# Minibinder design against a Kytococcus LytR/CpsA/Psr regulator domain protein

Target, a LytR/CpsA/Psr regulator C-terminal domain-containing protein from Kytococcus: MHHARLAATTTAVLLAATTLSACGSLGHEAKYPQDPVPGHCDDWGELHSPDRATVQVSVLNNGAGAGAAATAAREFEARGFTVLTTGNESDDAPRDATVVRYGPMGLTAARTVAQQIEGARMLRDERRNPSVDVVLGNSFEQLARQPAATPDQVRMNVFNTTSAVGRAGETAQAMRDRGFTVDKVGNDPEKKWYPDDTAIIRHGAASEPMARTVAAQVPGARLSDDGRTDRTVDLVLGAKFETVNEDYTEPEAVPEAKEGGRIGCE

Starting minibinder, 79 residues: MKEKILEVFARIVALIPKLSEDDQEEVEDQFKYLIMALEWVLKMKDEEEKKREYEKLLKNAEDSEKYAKEKIKKFEEES

Co-folded model of the target and the binder:
């Protein structure tokens, strides 16, 4: 019995290694889920989204306004994607719709990227790598707005600029009770006076969804993009601040963008 | 109302040297905001709003004084 268990364990390990090697050998062109056969536009089912940091994107301008590729590329980076290049499309006629080009290895990457732009269409090409091109069309204005973050996704600071003692500490505790992570609490290090504000939510592009959830807790808060590149948010209490909402308040709902599907499907 | 606020301010100033170094910085920052708030209230034109802001400022000043006293007590007990 003892030797039979060891033999079975060794066999299972060898089979797992063999299947991984076989998948690697057999699947160097098809390691990713394949697109349906042309003319078969079925739902792709339960494809798992890749880690965005592994998704390599090139952003190409094809009829969008000047600077659109650079602006979109910064937003893709803020959303956690890896941007390879930006530039102009030279090989394709302008289209109204934005097109996400991908090869056989890039299906899940392309789907994730297309979801950042309402109605983006997907076009399979023959590239032999998993990278994705985003070809911005004539009608492109901006990436779709992301849904607001949930409290457990938020790392924030709470800073006081009010004349009231302990206001930042009390507010930080109220935010922690709602599931937010509050790191720094105290007087505002920028030492500015905000006589006309209830609260200011400082954030960058990467933390905008988090900022919206924080702002929902404080009626009258205004968002202020301070150019930070990390995902943190500062809740800065202004002179008119009294308290956060009595109970957790859902931010305004923003539905996830829907890609327009693959070119050649209806 | 100004006179009451300034009396509280004077008491806060007298408490600051008794605080720990870290607590001095914190209470000094609170005091700067109290001064800015008073200057802002003095410039207000709407008398009803000004009265409300004076009352709020007086309370905030008294709370800052209480906070400083509590911190002094802790500092003296730990020292």
């Amino acid at each position: 019995m003892h030797h039979a268990r060891l033999a079975a364990t060794t066999t299972a390990v060898l089979l797992a290694a063999t299947t991984l090697s076989a998948c690697g050998s057999l699947g160097h062109e098809a390691k990713y889920p394949q697109d349906p056969v042309p003319g078969h536009c079925d739902d792709w089912g339960e494809l798992h989204s890749p880690d965005r940091a592994t998704v390599q994107v090139s952003v190409l301008n094809n009829g969008a306004g000047a600077g659109a590729a650079a602006t979109a590329a910064r937003e893709f980076e803020a959303r956690g994607f890896t941007v390879l290049t930006t530039g102009n499309e030279s090989d394709d006629a302008p289209r109204d719709a934005t097109v996400v080009r991908y090869g056989p290895m890039g299906l899940t990457a392309a789907r994730t990227v297309a979801q950042q732009i309402e109605g983006a269409r997907m076009l399979r090409d023959e590239r032999r790598n998993p990278s994705v091109d985003v070809v911005l069309g004539n009608s492109f204005e901006q990436l779709a707005r992301q849904p607001a973050a949930t409290p457990d996704q938020v790392r924030m600071n709470v800073f006081n600029t009010t004349s009231a003692v302990g206001r930042a500490g009390e507010t930080a505790q109220a935010m922690r009770d709602r599931g937010f992570t509050v790191d720094k609490v105290g007087n505002d290090p920028e030492k500015k006076w905000y006589p006309d504000d209830t609260a200011i939510i400082r954030h960058g592009a990467a933390s905008e969804p988090m900022a919206r959830t924080v702002a929902a807790q404080v009626p009258g808060a205004r968002l202020s993009d301070d150019g930070r590149t990390d995902r943190t948010v500062d809740l800065v209490l202004g002179a008119k601040f009294e308290t956060v909402n009595e109970d957790y308040t859902e931010p305004e709902a923003v539905p996830e963008a829907k890609e327009g599907g693959r070119i050649g499907c209806e | 109302m100004k006179e009451k606020i300034l009396e509280v301010f004077a008491r806060i100033v007298a408490l600051i040297p008794k605080l720990s170094e870290d607590d001095q910085e914190e209470v000094e920052d609170q005091f700067k905001y109290l001064i800015m708030a008073l200057e802002w209230v003095l410039k207000m034109k709407d008398e009803e709003e000004k009265k409300r802001e004076y009352e709020k400022l007086l309370k905030n000043a008294e709370d800052s004084e209480k906070y400083a006293k509590e911190k002094i007590k802790k500092f003296e007990e730990e020292s």

The site was mostly loop, comprising the target's Thr161 to Val165, Lys191 to Pro195, and Glu242, with Asn187 on a strand. Residues numbered 160 and above belong to the target, and all others to the binder.

On the binder's helix 2, Asp29 met Asn187 and formed a salt bridge with Lys191, Gln30 touched Val165, and Leu34 touched Ser163. Tyr33 lay against Thr161, Thr162 and Trp193, while Met36 and Trp40 also covered Trp193, the latter reaching Pro195. On helix 3, Asn60 hydrogen-bonded to Ser163 and rested against Ala164, Lys56 paired with Glu242, and Tyr67 met Val165.

All structures and outcomes here were computed by modelling, and none was measured in an assay. Each variant was built on, and compared with, the baseline, meaning the best design up to that point.

## Around Ser163 and Lys191

D29L+L34A was predicted to leave binding about the same, and the baseline stood. Leu29 still touched the target's Asn187 but could not keep the salt bridge to Lys191, and the small Ala34 only grazed Ser163. Tyr33 gained contact with Ser163, while Asn60 lost its hydrogen bond there and Trp40 left Trp193. Neither the charge at 29 nor the bulk at 34 seemed essential in this setting.

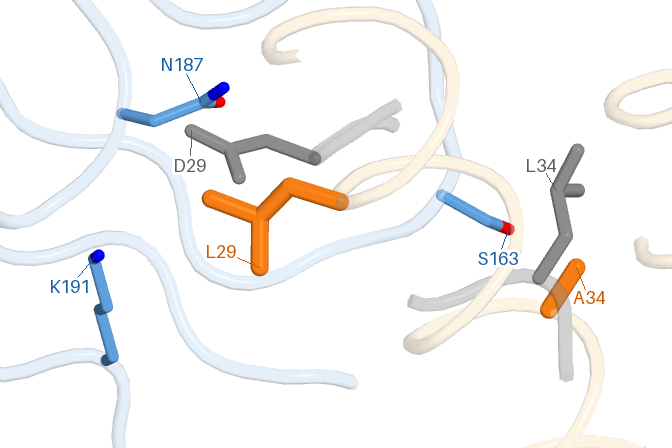
D29L+L34A beside Ser163, Asn187 and Lys191, with old side chains in gray, new ones in orange and target residues in blue. Each close-up shows one of several predicted models, with close polar atoms joined by dashes; only those that persist from model to model count as bonds in the text.

With D29E+N60L, predicted binding diminished sharply, and the model could not place the binder reliably. Glutamate kept the charge at 29 on a longer arm, whereas leucine removed the amide that had hydrogen-bonded to the target's Ser163. The latter was the larger chemical change, but the swaps could not be judged separately.

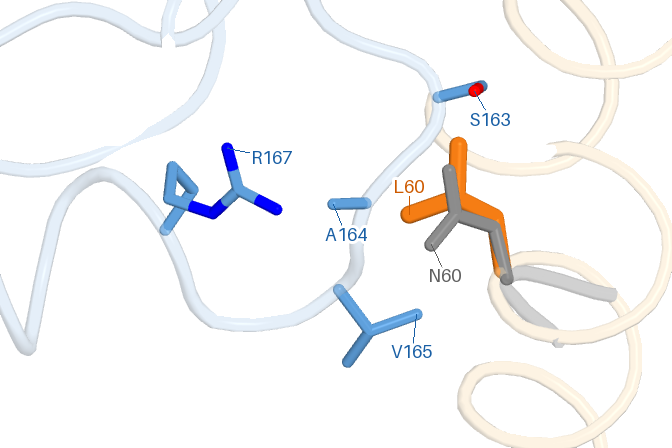
N60L laid onto the earlier design's pose, with the target's Ser163, Ala164, Val165 and Arg167.

A37H was predicted to boost binding greatly and became the baseline. Ala37, on helix 2, had hardly reached the target's Ser163 or Trp193. Histidine lay against both and hydrogen-bonded to the serine, suggesting that a polar ring suited the space between a hydroxyl and an indole. Gln30 also gained hydrogen bonds to the backbone of Thr162 and Ser163, and Tyr33 traded Trp193 for Ser163.

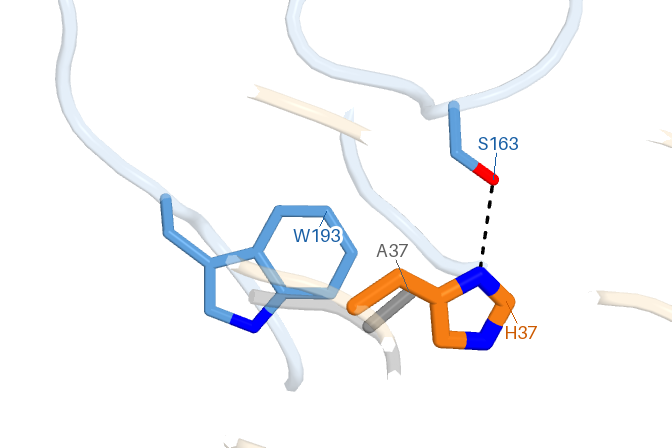
A37H with the target's Ser163 and Trp193.

N60S diminished predicted binding steeply. Serine preserved the hydrogen bond to the target's Ser163 but lost the contact with Ala164. A hydrogen bond alone was apparently not enough at this helix 3 position, and asparagine's reach and shape probably mattered too.

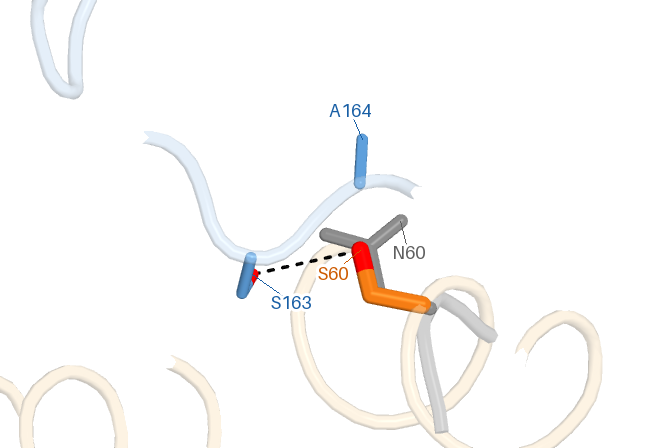
N60S with the target's Ser163 and Ala164.

For Q30E+H37Q, the prediction was much diminished binding, with no dependable pose. Unlike glutamine, glutamate cannot donate a hydrogen bond, which may have cost the grip on the target's Thr162 and Ser163 backbone. Gln37 remained polar but lacked the ring that had lain against Trp193. Either swap could have been responsible.

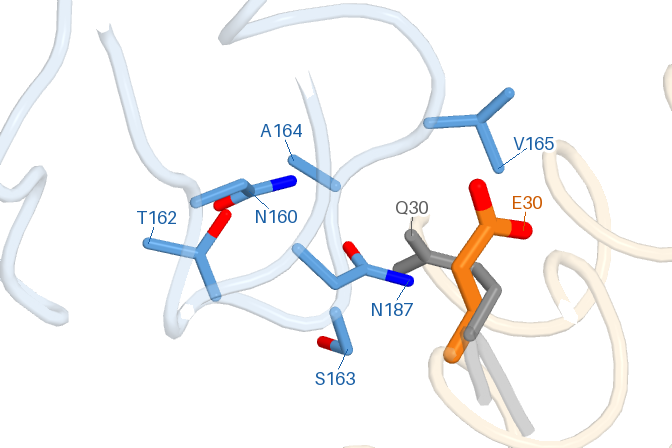
Q30E with the target's Asn160, Thr162, Ser163, Ala164, Val165 and Asn187.

## Along the Asn187 strand and the flanking loops

D29W+W40V was predicted to diminish binding. Trp29 lay against the target's Asn187 and Lys191 without a salt bridge, and the smaller Val40 kept Trp193 but lost Pro195. Tyr33 shifted from Asn187 to Trp193, and Gln30 lost its bonds to the loop backbone. The paired changes in size may have altered how helix 2 sat.

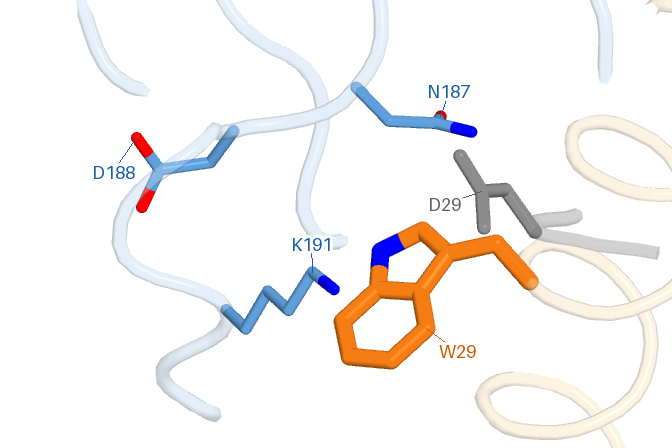
D29W with the target's Asn187, Asp188 and Lys191.

A large drop in predicted binding followed Y33F+L34H. Phe33, lacking the hydroxyl, lost the target's Thr162 but kept Thr161, Ser163 and Asn187, and His34 touched Ser163 as leucine had. The bigger differences lay elsewhere: Gln30 lost its backbone bonds and its contact with Val165, and the binder's Lys32 came near the like-charged Lys191. Both could have contributed.

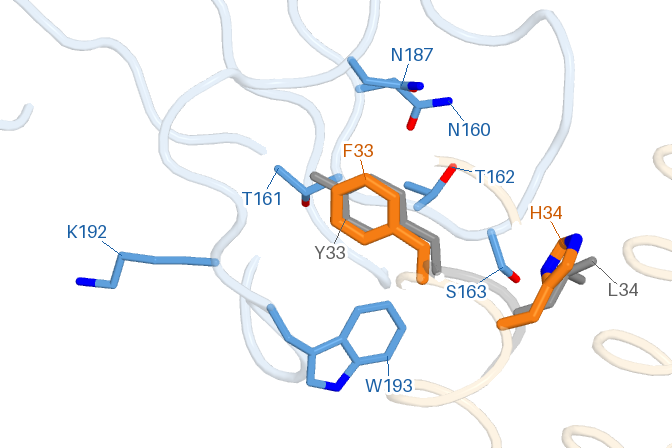
Y33F+L34H with the target's Asn160 to Ser163, Asn187, Lys192 and Trp193.

L57H+N60I was likewise predicted to diminish binding severely, leaving no trustworthy model of the complex. Leu57, on helix 3, had only brushed the target's Ser163, so histidine may have disturbed the binder's own packing. The branched, nonpolar Ile60 could not replace asparagine's side-chain hydrogen bond to Ser163.

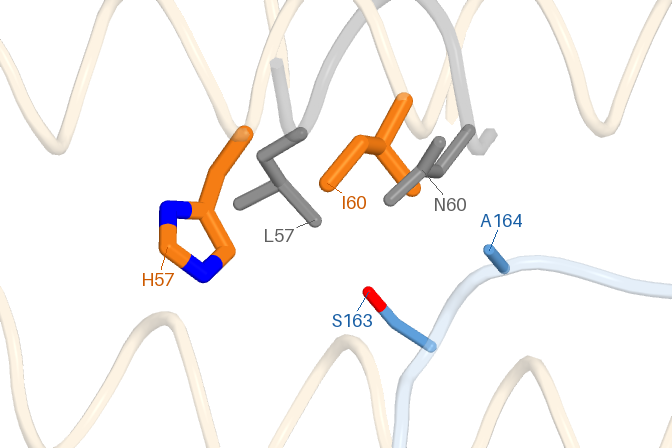
L57H+N60I with the target's Ser163 and Ala164.

On its own, E26H diminished predicted binding. Both glutamate and histidine barely reached the target's Asn187 from helix 2, so the direct contacts did not explain the result. Further along, Tyr33 gained Trp193, while Gln30 again lost Val165 and its backbone bonds, hinting at an indirect effect on the fit.

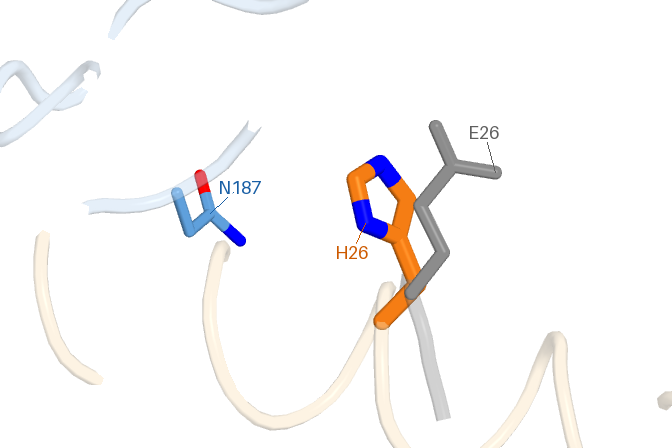
E26H with the target's Asn187.

Binding was predicted to diminish greatly with W40I+N60D. Ile40 kept the target's Trp193 but not Pro195. Gln30 lost Val165, and Tyr33 exchanged Asn187 for Trp193. Asp60 retained asparagine's contacts with Ser163 and Ala164, so any cost there might have come from confining a charge against an uncharged loop.

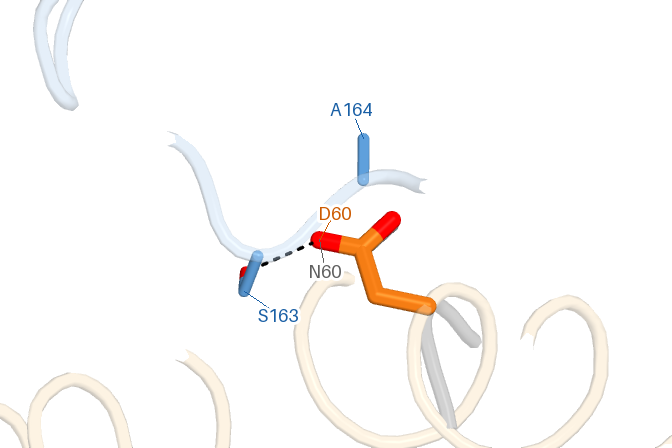
N60D with the target's Ser163 and Ala164.

E26D+Y33F was predicted to boost binding, and both swaps joined His37 in the baseline. Where glutamate had scarcely touched the target's Asn187, the shorter Asp26 gained a hydrogen bond to it involving the backbone. Phe33 kept Thr161 and Asn187, gave up Thr162 and Ser163, and reached Lys191, whose long carbon chain can suit a nonpolar ring. Y33F had also appeared in a much poorer variant with L34H, so its effect could not be separated from its partner's.

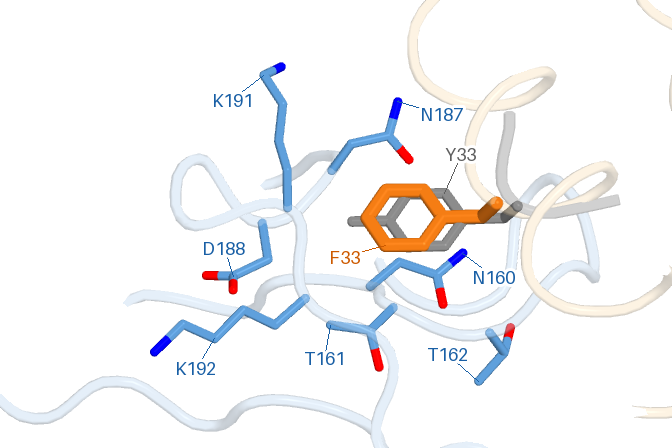
Y33F with the target's Asn160, Thr161, Thr162, Asn187, Asp188, Lys191 and Lys192.

## The Trp193 loop and helix 3

Predicted binding was boosted by D29T+W40D, and this pair was carried forward too. Thr29 lost the salt bridge but lay against the target's Asn187 and Lys191. The binder's Glu25 took over the salt bridge, and Lys32 hydrogen-bonded to the Lys191 backbone. Asp40 gave up Pro195 but stayed against Trp193 and hydrogen-bonded to it, while Phe33 gained contact with that ring as well. An indole NH can donate to a carboxylate, an option that valine and isoleucine had lacked, though the gain belonged to the pair.

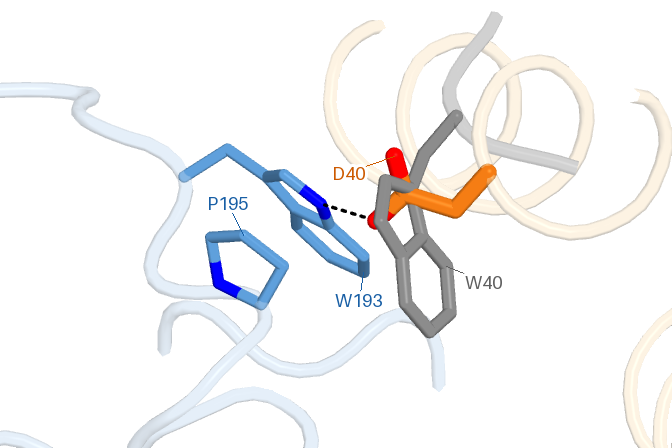
W40D with the target's Trp193 and Pro195.

L34M+H37T was predicted to diminish binding by a wide margin. Met34 touched the target's Ser163 much as leucine had. Thr37 also touched it, but lost histidine's hydrogen bond and its contact with Trp193, and Asp40 no longer nestled against Trp193 either. Given the earlier gain from A37H alone, the missing histidine was the likelier cause.

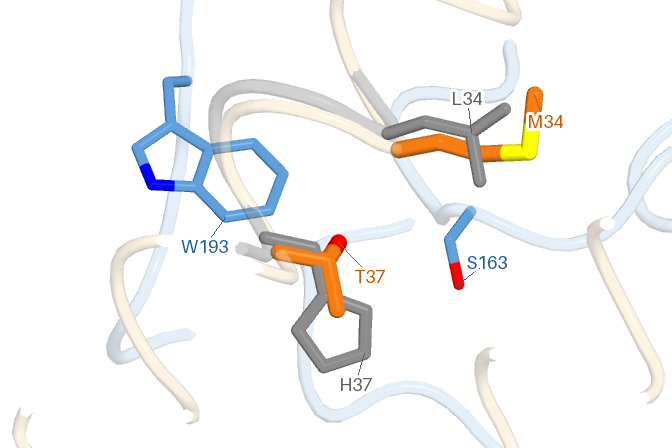
L34M+H37T with the target's Ser163 and Trp193.

E62K made no appreciable difference to predicted binding and was not kept. Neither side chain at this helix 3 position touched the target consistently, which probably explained why a charge reversal was tolerated.

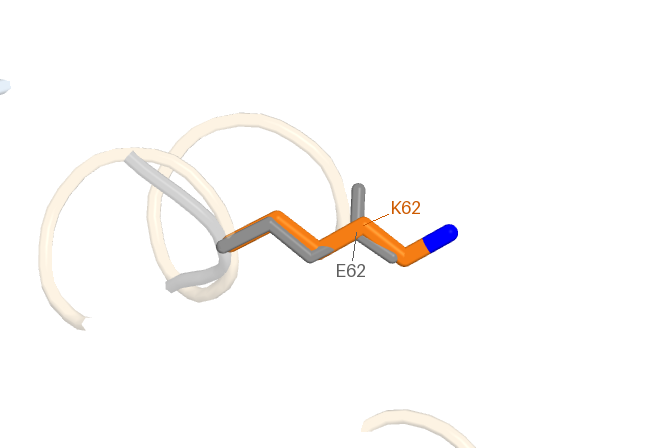
E62K, with no target residue close enough to be drawn.

D40V+N60I left predicted binding greatly diminished and the pose unresolved. Both swaps put nonpolar branches in place of hydrogen-bonding groups, one facing the target's Trp193 and the other Ser163. Each loss was a plausible contributor.

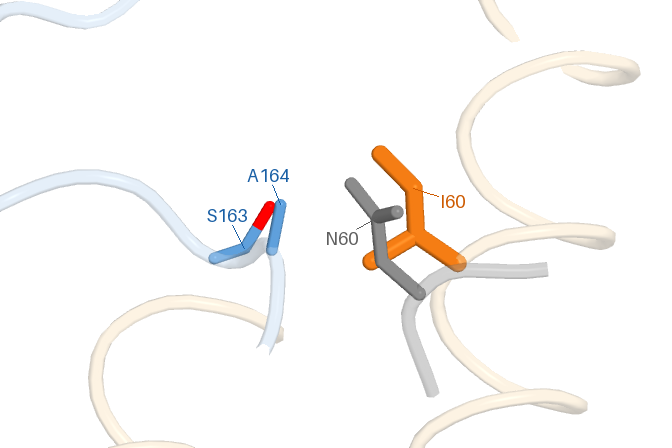
N60I with the target's Ser163 and Ala164.

L34H+N60M was also predicted to diminish binding heavily, again without a credible pose. Both original residues had touched the target's Ser163. Histidine brought a polar ring to position 34, and methionine, though flexible, lacked asparagine's amide. The blame could not be divided between them.

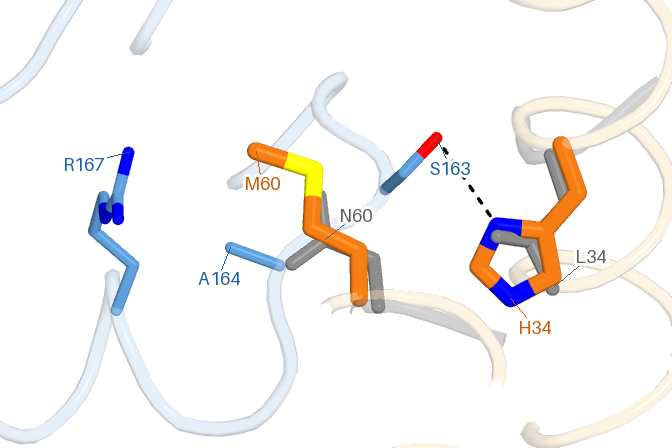
L34H+N60M with the target's Ser163, Ala164 and Arg167.

## What the target wants from a binder

The best design carried E26D+D29T+Y33F+A37H+W40D. Its interface was modelled with confidence, and it was predicted to bind far better than the starting design.

Its sequence: MKEKILEVFARIVALIPKLSEDDQEDVETQFKFLIMHLEDVLKMKDEEEKKREYEKLLKNAEDSEKYAKEKIKKFEEES

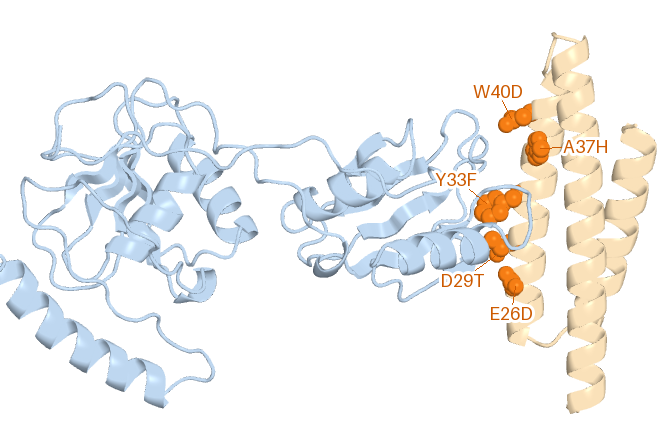
The whole final complex, with the target in pale blue, the binder in pale orange and the side chains that differ from the start as orange spheres.

The predictions favored well-fitted polar side chains around the target's Ser163 loop. His37, bridging Ser163 and Trp193, was the only gain traced to a single swap. Asn60 was best left alone, since every variant with serine, aspartate, leucine, isoleucine or methionine there fared far worse, although only serine was tested by itself. Gln30 bonded to Asn160 and the Thr162 and Ser163 backbone, and losing those backbone bonds repeatedly accompanied weaker predicted binding.

Toward Asn187 and Lys191, the models favored a short acid at 26, a compact threonine at 29 and an aromatic ring at 33, with Glu25 and Lys32 holding Lys191. At Trp193 they favored a hydrogen-bond acceptor at 40, alongside Phe33 and Met36, while contact with Pro195 appeared dispensable. The swaps among these were all adopted in pairs, so their individual worth remained uncertain. Leu34, Lys56 and Tyr67 completed the interface at Ser163, Glu242 and Val165.

The predictions argued against replacing His37 or Asn60, and against histidine at 26. On evidence from paired swaps only, they also disfavored glutamate at 30, histidine at 34, tryptophan at 29, and valine or isoleucine at 40.